Recognition of an endospore appendage protein by an antibody Fv

A surface that mixes polar and nonpolar side chains poses a problem of balance. Covering its hydrocarbon is favorable, but any amide or charged group buried along the way loses water and needs a new partner. The site considered here, on an endospore appendages core domain-containing protein from Bacillaceae, presented such a mixture across its strands and loops.

Target sequence: MHGRKNGKQRPLCIAFPAPVSCPPCSSVCNVVCNEICGNILLNDRVMNLEIWKRGIIGKSTVTVAVFNSTMSNSSIKVTIIRVIGNPVEFIVPFGNTLSTTVDDAKSVIVSQENVGSTEGKYCLEVCFAVSG

Starting Fv: VH: QVQLQESGPGLVKPSQTLSLTCSFSGFSLASGGTQAGWIRQPSGKGLEWLAHIYSSGITAYNPSLKSRLTISKDTSKNQVSLKITSVTAADTAVYFCAHMERGSYYYDYWGQGTLVTVSS VL: DIQMTQSTSSLSASVGDRVTITCRASQSDVYFLNWYQQKPGKAVKLLIYYINNLASGVPSRFSGSGSGTDYTLTISSLQQEDFATYFCQQTWANPWTFGQGTKLEIK

Structure prediction before any mutation:
Amino acid sequence: MHGRKNGKQRPLCIAFPAPVSCPPCSSVCNVVCNEICGNILLNDRVMNLEIWKRGIIGKSTVTVAVFNSTMSNSSIKVTIIRVIGNPVEFIVPFGNTLSTTVDDAKSVIVSQENVGSTEGKYCLEVCFAVSG
Amino acid sequence: QVQLQESGPGLVKPSQTLSLTCSFSGFSLASGGTQAGWIRQPSGKGLEWLAHIYSSGITAYNPSLKSRLTISKDTSKNQVSLKITSVTAADTAVYFCAHMERGSYYYDYWGQGTLVTVSS
Amino acid sequence: DIQMTQSTSSLSASVGDRVTITCRASQSDVYFLNWYQQKPGKAVKLLIYYINNLASGVPSRFSGSGSGTDYTLTISSLQQEDFATYFCQQTWANPWTFGQGTKLEIK
Repeated sequence: MHGRKNGKQRPLCIAFPAPVSCPPCSSVCNVVCNEICGNILLNDRVMNLEIWKRGIIGKSTVTVAVFNSTMSNSSIKVTIIRVIGNPVEFIVPFGNTLSTTVDDAKSVIVSQENVGSTEGKYCLEVCFAVSG
Repeated sequence: QVQLQESGPGLVKPSQTLSLTCSFSGFSLASGGTQAGWIRQPSGKGLEWLAHIYSSGITAYNPSLKSRLTISKDTSKNQVSLKITSVTAADTAVYFCAHMERGSYYYDYWGQGTLVTVSS
Repeated sequence: DIQMTQSTSSLSASVGDRVTITCRASQSDVYFLNWYQQKPGKAVKLLIYYINNLASGVPSRFSGSGSGTDYTLTISSLQQEDFATYFCQQTWANPWTFGQGTKLEIK
């Protein structure tokens, strides 16, 4: 298979994990997908992190994956704020990775569910349409 | 049905230790889903957050007052307590306890408050 | 420390009015922003949590909004029982802090 494997056009759509792909773009738009990864360190001074905030006009679809280290002593609560509607929330027990995809996302926050020292990693795939 | 009731001394002399107790009914401090905090309000003034105890027993304090504050819980009595050492007239206020669910960052139920006056 | 400022200490309004109370944070994007109602002799009541989520049992005439540094509580049609003092609070960073309060009075 030739040109479909060329990553130049869609490197961020091969987000982690590798089987996850960007939503197909309709024939009327170009879809841009960005992968954003980072560390999470939460403690008594840094209780919460906004790991992503929408900076563009238009809808963003975000796939959020959060890993909570076996070295943590608490669960991570992930909150995805939508432009319209209730937040999407989930809990990541230590030693686990959980993910979800949210349409029309505004921001992603990670917070301590309970206690003192929590470490992990996140990866986001942010997809949005670019016209013209 | 969920209720918090503050209990305190009413009057405390300067330099003494102020002790407050918050009694919970309608839910259990032993359940692991319950957290609590203390907030005060001097007469005619705004609210000042003092301390919080997480369900794990980890404590957090307002840094401006940390050296004088101790929050603790007694799950067998379903109570949360606050101590303030070396009180002055500036500690005169209505003291509130308030409930928080584990994983939340808002106080959903409050007591009615108890007035503490520091006067010689 | 994150300072919460409610620049209006007192606001007069009539039953049926649309009322907006404002709160400004000293830093941007304070997502854990809550609104409380205080009446004399009663326990403080949670109205709104996390900017715009209505607390259980709170009438739908209450709503919250905001982003960046500016946040608002709106009462769409003021009722007699809504005359009270309203506080914003941030729980994003220690110390958790409140605004000074806005007292809503009968005009």

All structures and outcomes below were predicted by modelling, and none was tested by experiment. Numbering runs sequentially along each chain, following no antibody convention, and binder residues are marked VH or VL. Each design was compared with the parent sequence, the best obtained up to that point.

Design 1. VH S56D put a carboxylate in place of a hydroxyl in CDR-H2. The starting Fv could not be placed reliably on the target, so the serine had no assignable contacts. Relative to the parent sequence, the change made the predicted interaction weaker. The variant's placement was also uncertain, leaving the loss unexplained, and serine stayed.

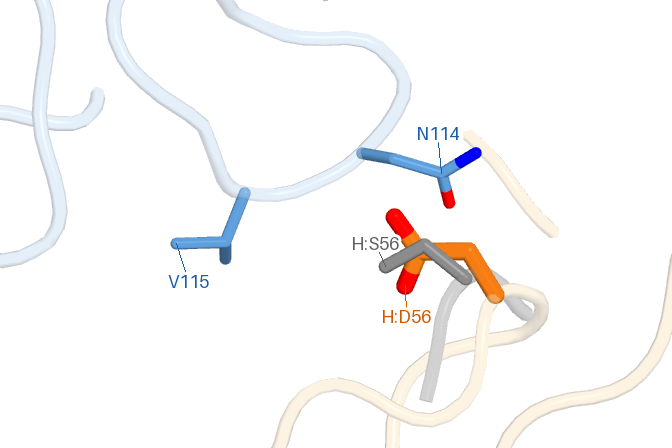
VH S56D near target N114 and V115, with the old side chain gray, the new one orange and target residues blue, as in all close-ups. Dashes in these pictures mark polar contacts in a single prediction; the text follows the consensus of the predictions, so the two can differ.

Design 2. VH T34V exchanged a hydroxyl for a methyl group in CDR-H1, where contacts were equally undefined. Given this change, the Fv was expected to bind about as before. No dependable binding geometry emerged, and the change was set aside.

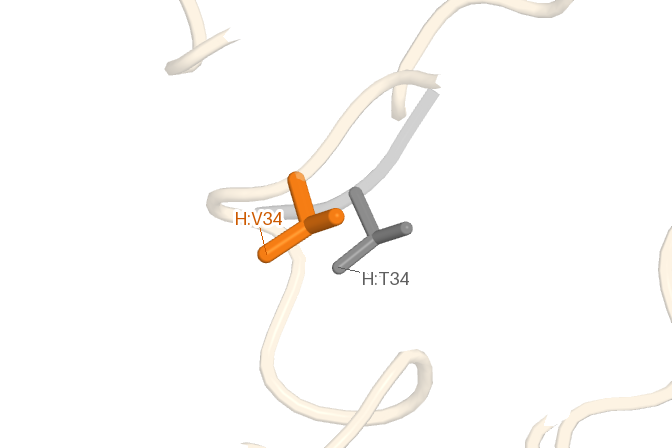
VH T34V, with no target residue near enough to be drawn.

Design 3. VH I58T replaced a CDR-H2 isoleucine of unknown contacts with a smaller, more polar residue. The modelled hold on the target became tighter. The Fv now had a defined position, with the threonine just grazing target N114 and V115. So light a contact suggested that reduced bulk or easier hydration, more than direct attraction, was responsible. This design became the parent sequence.

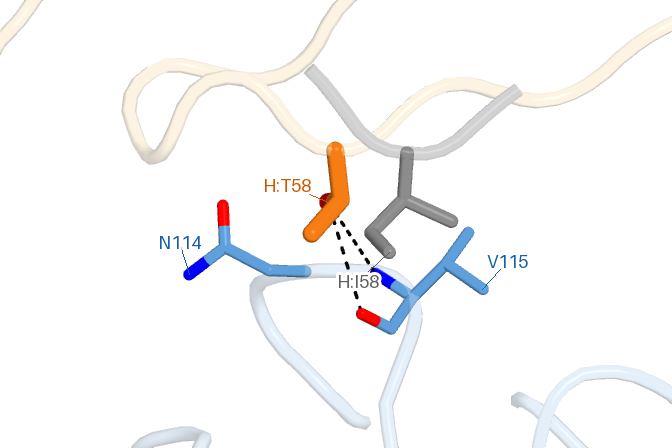
VH I58T beside target N114 and V115.

Design 4. VL N53Q/N94F altered two asparagines: the first, in CDR-L2, lay against target P87, while the second, in CDR-L3, had no persistent partner. Together the changes strengthened the predicted interaction, and both were kept. VL Q53 still rested on target P87, and VL F94 covered target M47 and V115, although VH S56 ceased to pack against target N114. The new nonpolar contact was a plausible source of the gain, but neither change was examined alone.

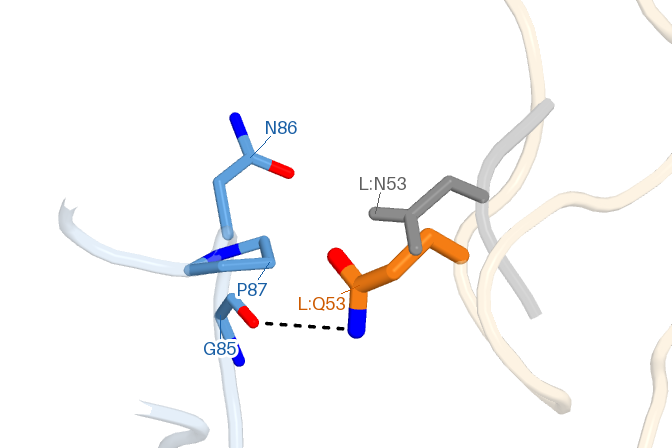
VL N53Q beside target G85, N86 and P87.

Design 5. VH S56N substituted an amide for a serine that was now hydrogen-bonded to target N114. With this change the Fv was expected to bind far better. The asparagine kept the bond and also lay against N114, while VH T58 settled onto target V115 and VH Y105 onto target N48. A neutral amide of this length probably matched its partner well enough to seat the wider interface. The change was carried forward.

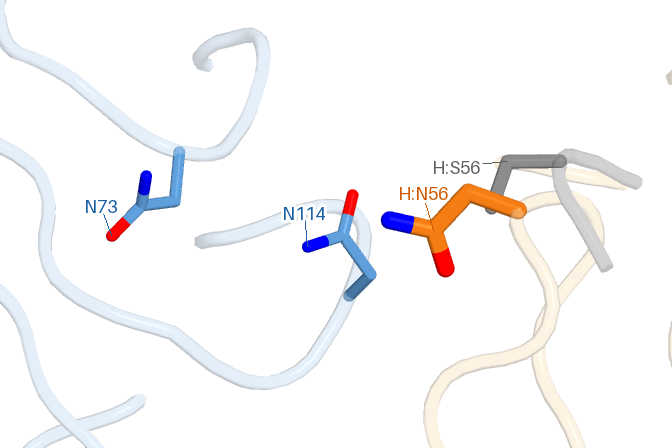
VH S56N beside target N73 and N114.

Design 6. VH T58W and VL Q53M were introduced together, replacing residues that rested on target V115 and P87, respectively. The predicted hold became far looser, and neither was kept. The tryptophan contacted target V115 and G116, and the methionine target N86 and P87. VH N56 lost its hydrogen bond to target N114, which bonded instead to VH Q35 and S55, and VH Y105 reached target M47. The bulky indole may have disturbed the fit of CDR-H2, though its effect could not be separated from the methionine's.

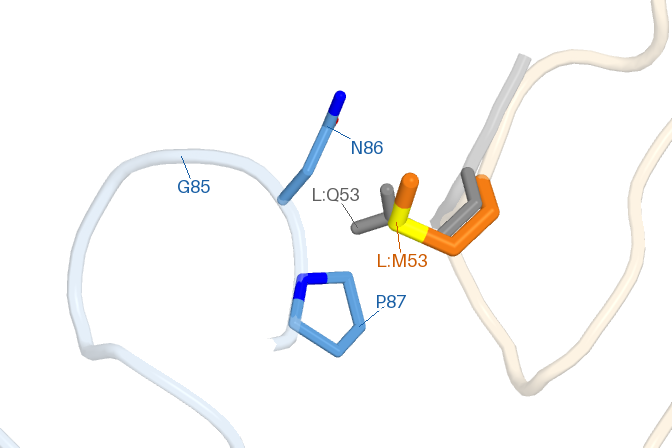
VL Q53M beside target G85, N86 and P87.

Design 7. VH Y105R replaced a CDR-H3 tyrosine that lay against target N48 and S111 and hydrogen-bonded to the backbone of target Q112. The computed interaction was neither stronger nor weaker than that of the parent sequence. Arginine preserved the backbone bond and formed another to N48. Elsewhere, VH R102 met target I91, and VL D29 no longer lay near the like-charged target E50. The position appeared tolerant of different chemistry, and tyrosine was retained.

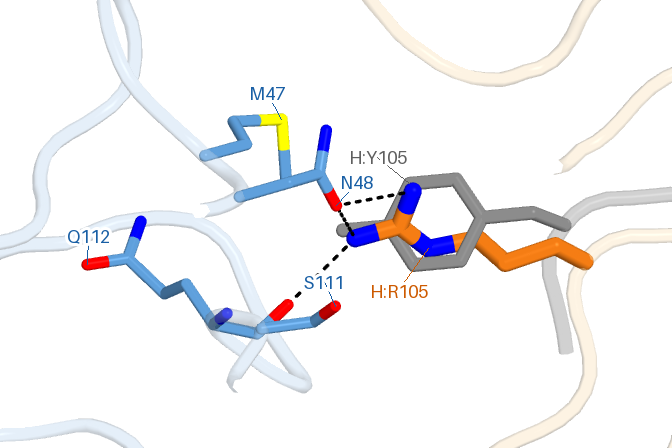
VH Y105R among target M47, N48, S111 and Q112.

Design 8. VH N56D placed a charge on the residue that both packed against and hydrogen-bonded to target N114. Given this change, the Fv was predicted to bind worse. Aspartate kept the packing but lost the bond, and both VH T58 and VL F94 lost their packing against target V115. Although shaped like asparagine, a carboxylate cannot donate a hydrogen bond and is costly to desolvate, which may also account for design 1. Asparagine stayed.

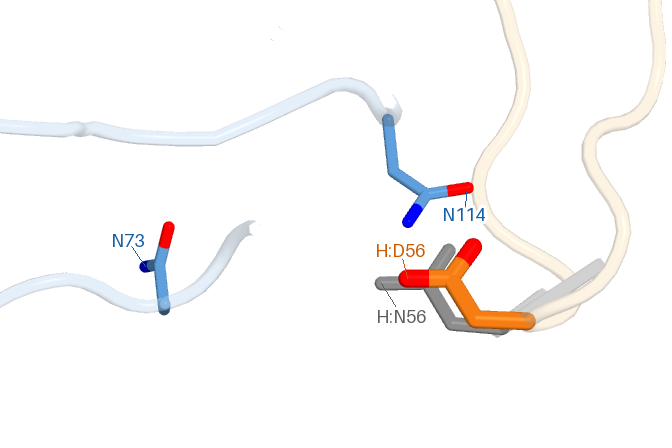
VH N56D beside target N73 and N114.

Design 9. VH S55F put an aromatic ring in place of a CDR-H2 serine that made no lasting contact with the target. The modelled hold tightened. The phenylalanine lay across target E113 and N114, probably adding buried surface that serine was too short to reach, since even polar residues offer methylene groups to a ring. This design became the parent sequence.

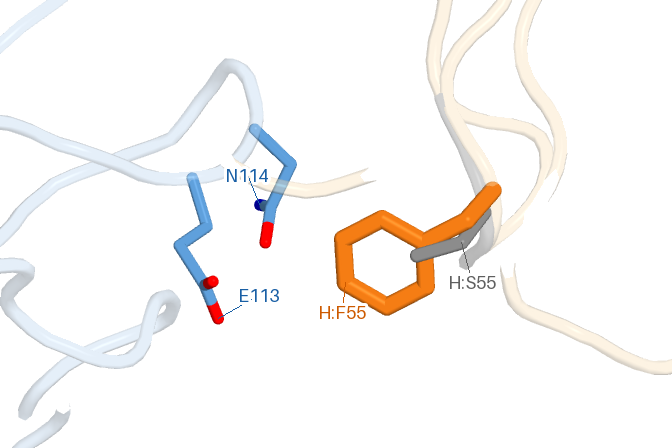
VH S55F beside target E113 and N114.

Design 10. VH T59D altered a CDR-H2 threonine that only brushed target V115. The change left the predicted interaction about as strong as before and was not adopted. Aspartate made the same marginal contact, so its charge presumably remained in water.

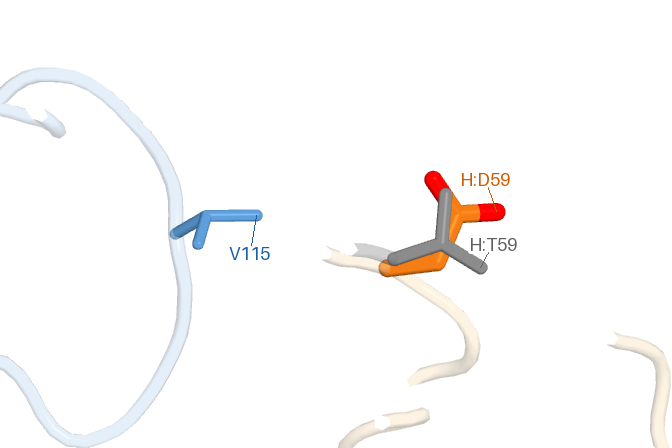
VH T59D near target V115.

Design 11. VH N56K introduced a long cationic side chain where the asparagine of the current parent sequence rested against target N114. With lysine, the Fv was expected to bind worse. The new residue merely skimmed target N73, F94 and N114, and VH T58 lost its packing against target V115. Both charges had now fared poorly here, suggesting a preference for a compact, neutral group. The parent sequence stood.

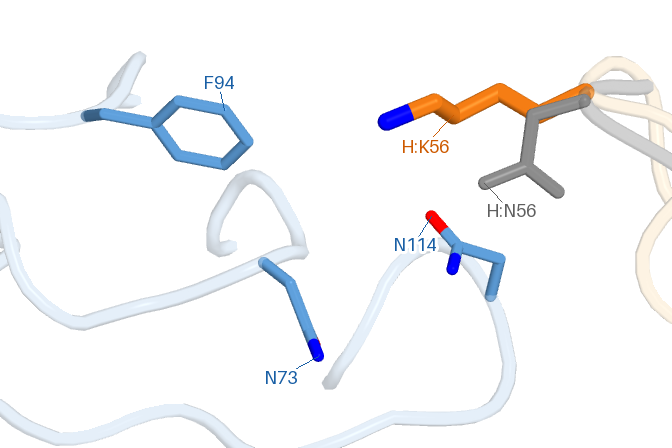
VH N56K near target N73, F94 and N114.

Design 12. VH Y105S removed the tyrosine that contacted target N48 and bonded to the backbone of target Q112. The computed hold was neither tighter nor looser, and the change was not kept. Serine found no regular partner on the target. Taken with design 7, this implied that the tyrosine's contacts contributed little net binding energy in the model.

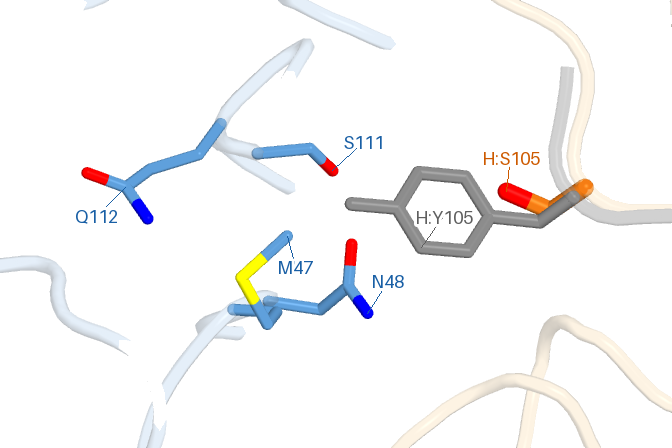
VH Y105S near target M47, N48, S111 and Q112.

Design 13. VH F55N/T58S replaced both the ring lying on target E113 and N114 and the threonine lying on target V115. Relative to the parent sequence, the pair made the predicted interaction far weaker and was discarded. VH N55 hydrogen-bonded to N114, but VH S58 only grazed N114 and V115, and VH Y105 no longer packed against target N48. The new bond apparently could not repay the lost packing, though the share of each change was unknown.

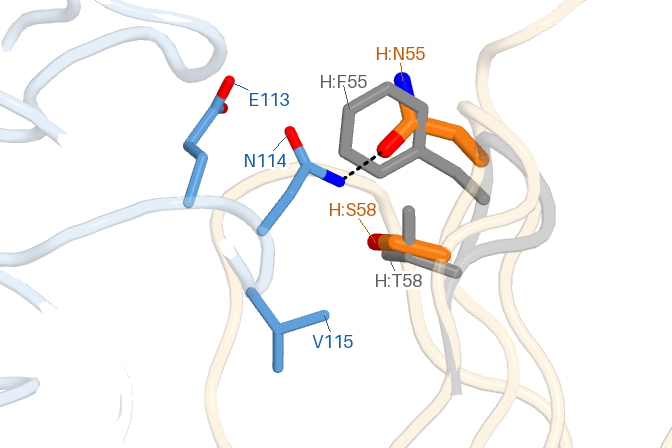
VH F55N/T58S beside target E113, N114 and V115.

Design 14. VH Y54F removed the hydroxyl from a CDR-H2 ring that spanned target E113, N114 and V115. The Fv was expected to bind much as before. Phenylalanine kept these contacts and added target M47, while VH T58 gained a hydrogen bond to the backbone of target V115. The ring alone seemed sufficient, but with no clear gain, tyrosine remained.

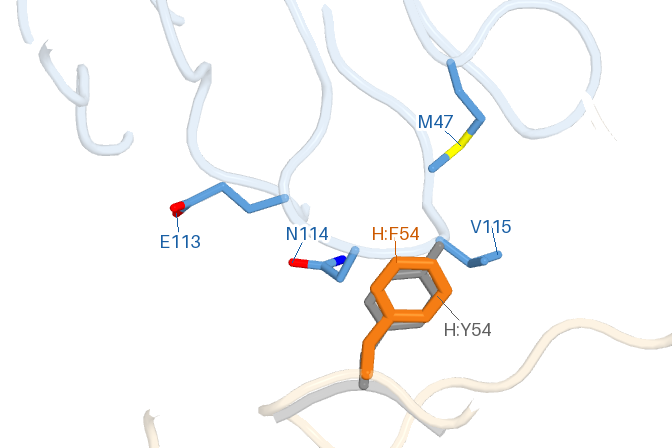
VH Y54F among target M47, E113, N114 and V115.

Design 15. VH G103Q added a side chain to a CDR-H3 glycine whose backbone hydrogen-bonded to target K77. The predicted hold became looser, and glycine was retained. Glutamine kept that bond, contacted target K77, I91 and E113, and hydrogen-bonded to E113, while VH Y105 lost its packing against target N48. These contacts did not readily explain the result; the loop may have needed glycine's conformational freedom.

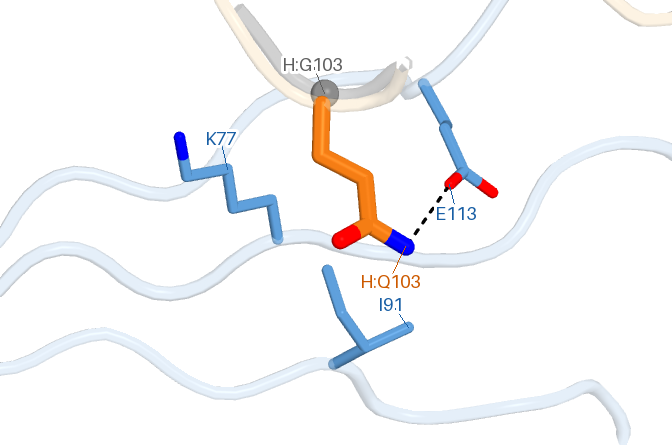
VH G103Q among target K77, I91 and E113.

The best of the series was design 9, carrying VH S55F/S56N/I58T and VL N53Q/N94F. It was predicted to bind far better than the starting Fv, and its interface was modelled with confidence.

Final Fv: VH: QVQLQESGPGLVKPSQTLSLTCSFSGFSLASGGTQAGWIRQPSGKGLEWLAHIYFNGTTAYNPSLKSRLTISKDTSKNQVSLKITSVTAADTAVYFCAHMERGSYYYDYWGQGTLVTVSS VL: DIQMTQSTSSLSASVGDRVTITCRASQSDVYFLNWYQQKPGKAVKLLIYYINQLASGVPSRFSGSGSGTDYTLTISSLQQEDFATYFCQQTWAFPWTFGQGTKLEIK

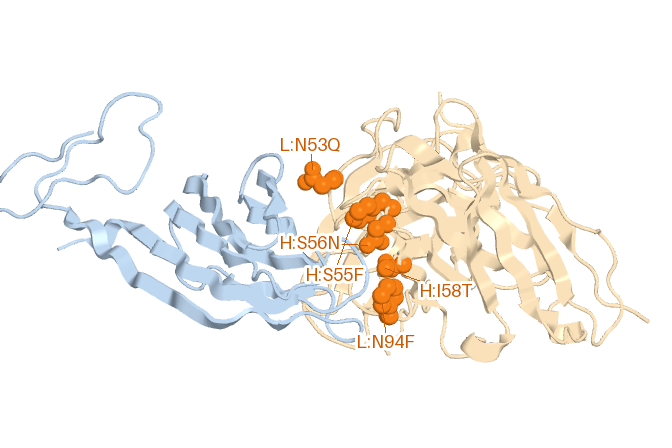
The whole final complex, with the target pale blue, the binder pale orange and side chains that differ from the start shown as orange spheres.

The predictions chiefly favored a close fit of CDR-H2 to the target's E113–V115 loop: tyrosine or phenylalanine at VH 54, phenylalanine at VH 55, a neutral asparagine at VH 56 and a modestly sized threonine at VH 58. Glycine was preferred at VH 103, and VL Q53 and F94 were favored as a pair, the first against target P87 and the second over target M47 and V115.

Other modelled contacts were never varied, so their worth remained unknown. Salt bridges joined VH R102 to target E113 and VL D29 to target K53, while VL Y31, F32 and W92 together covered target N48, L49, I81 and I109.

The predictions argued against either charge at VH 56, isoleucine at VH 58 and glutamine at VH 103, and against the paired changes that put tryptophan or serine at VH 58. They were indifferent to the substitutions tried at VH 59 and 105. On this surface, added contacts alone were a poor guide to predicted binding, and the better prospect was a side chain that fitted without displacing its neighbors.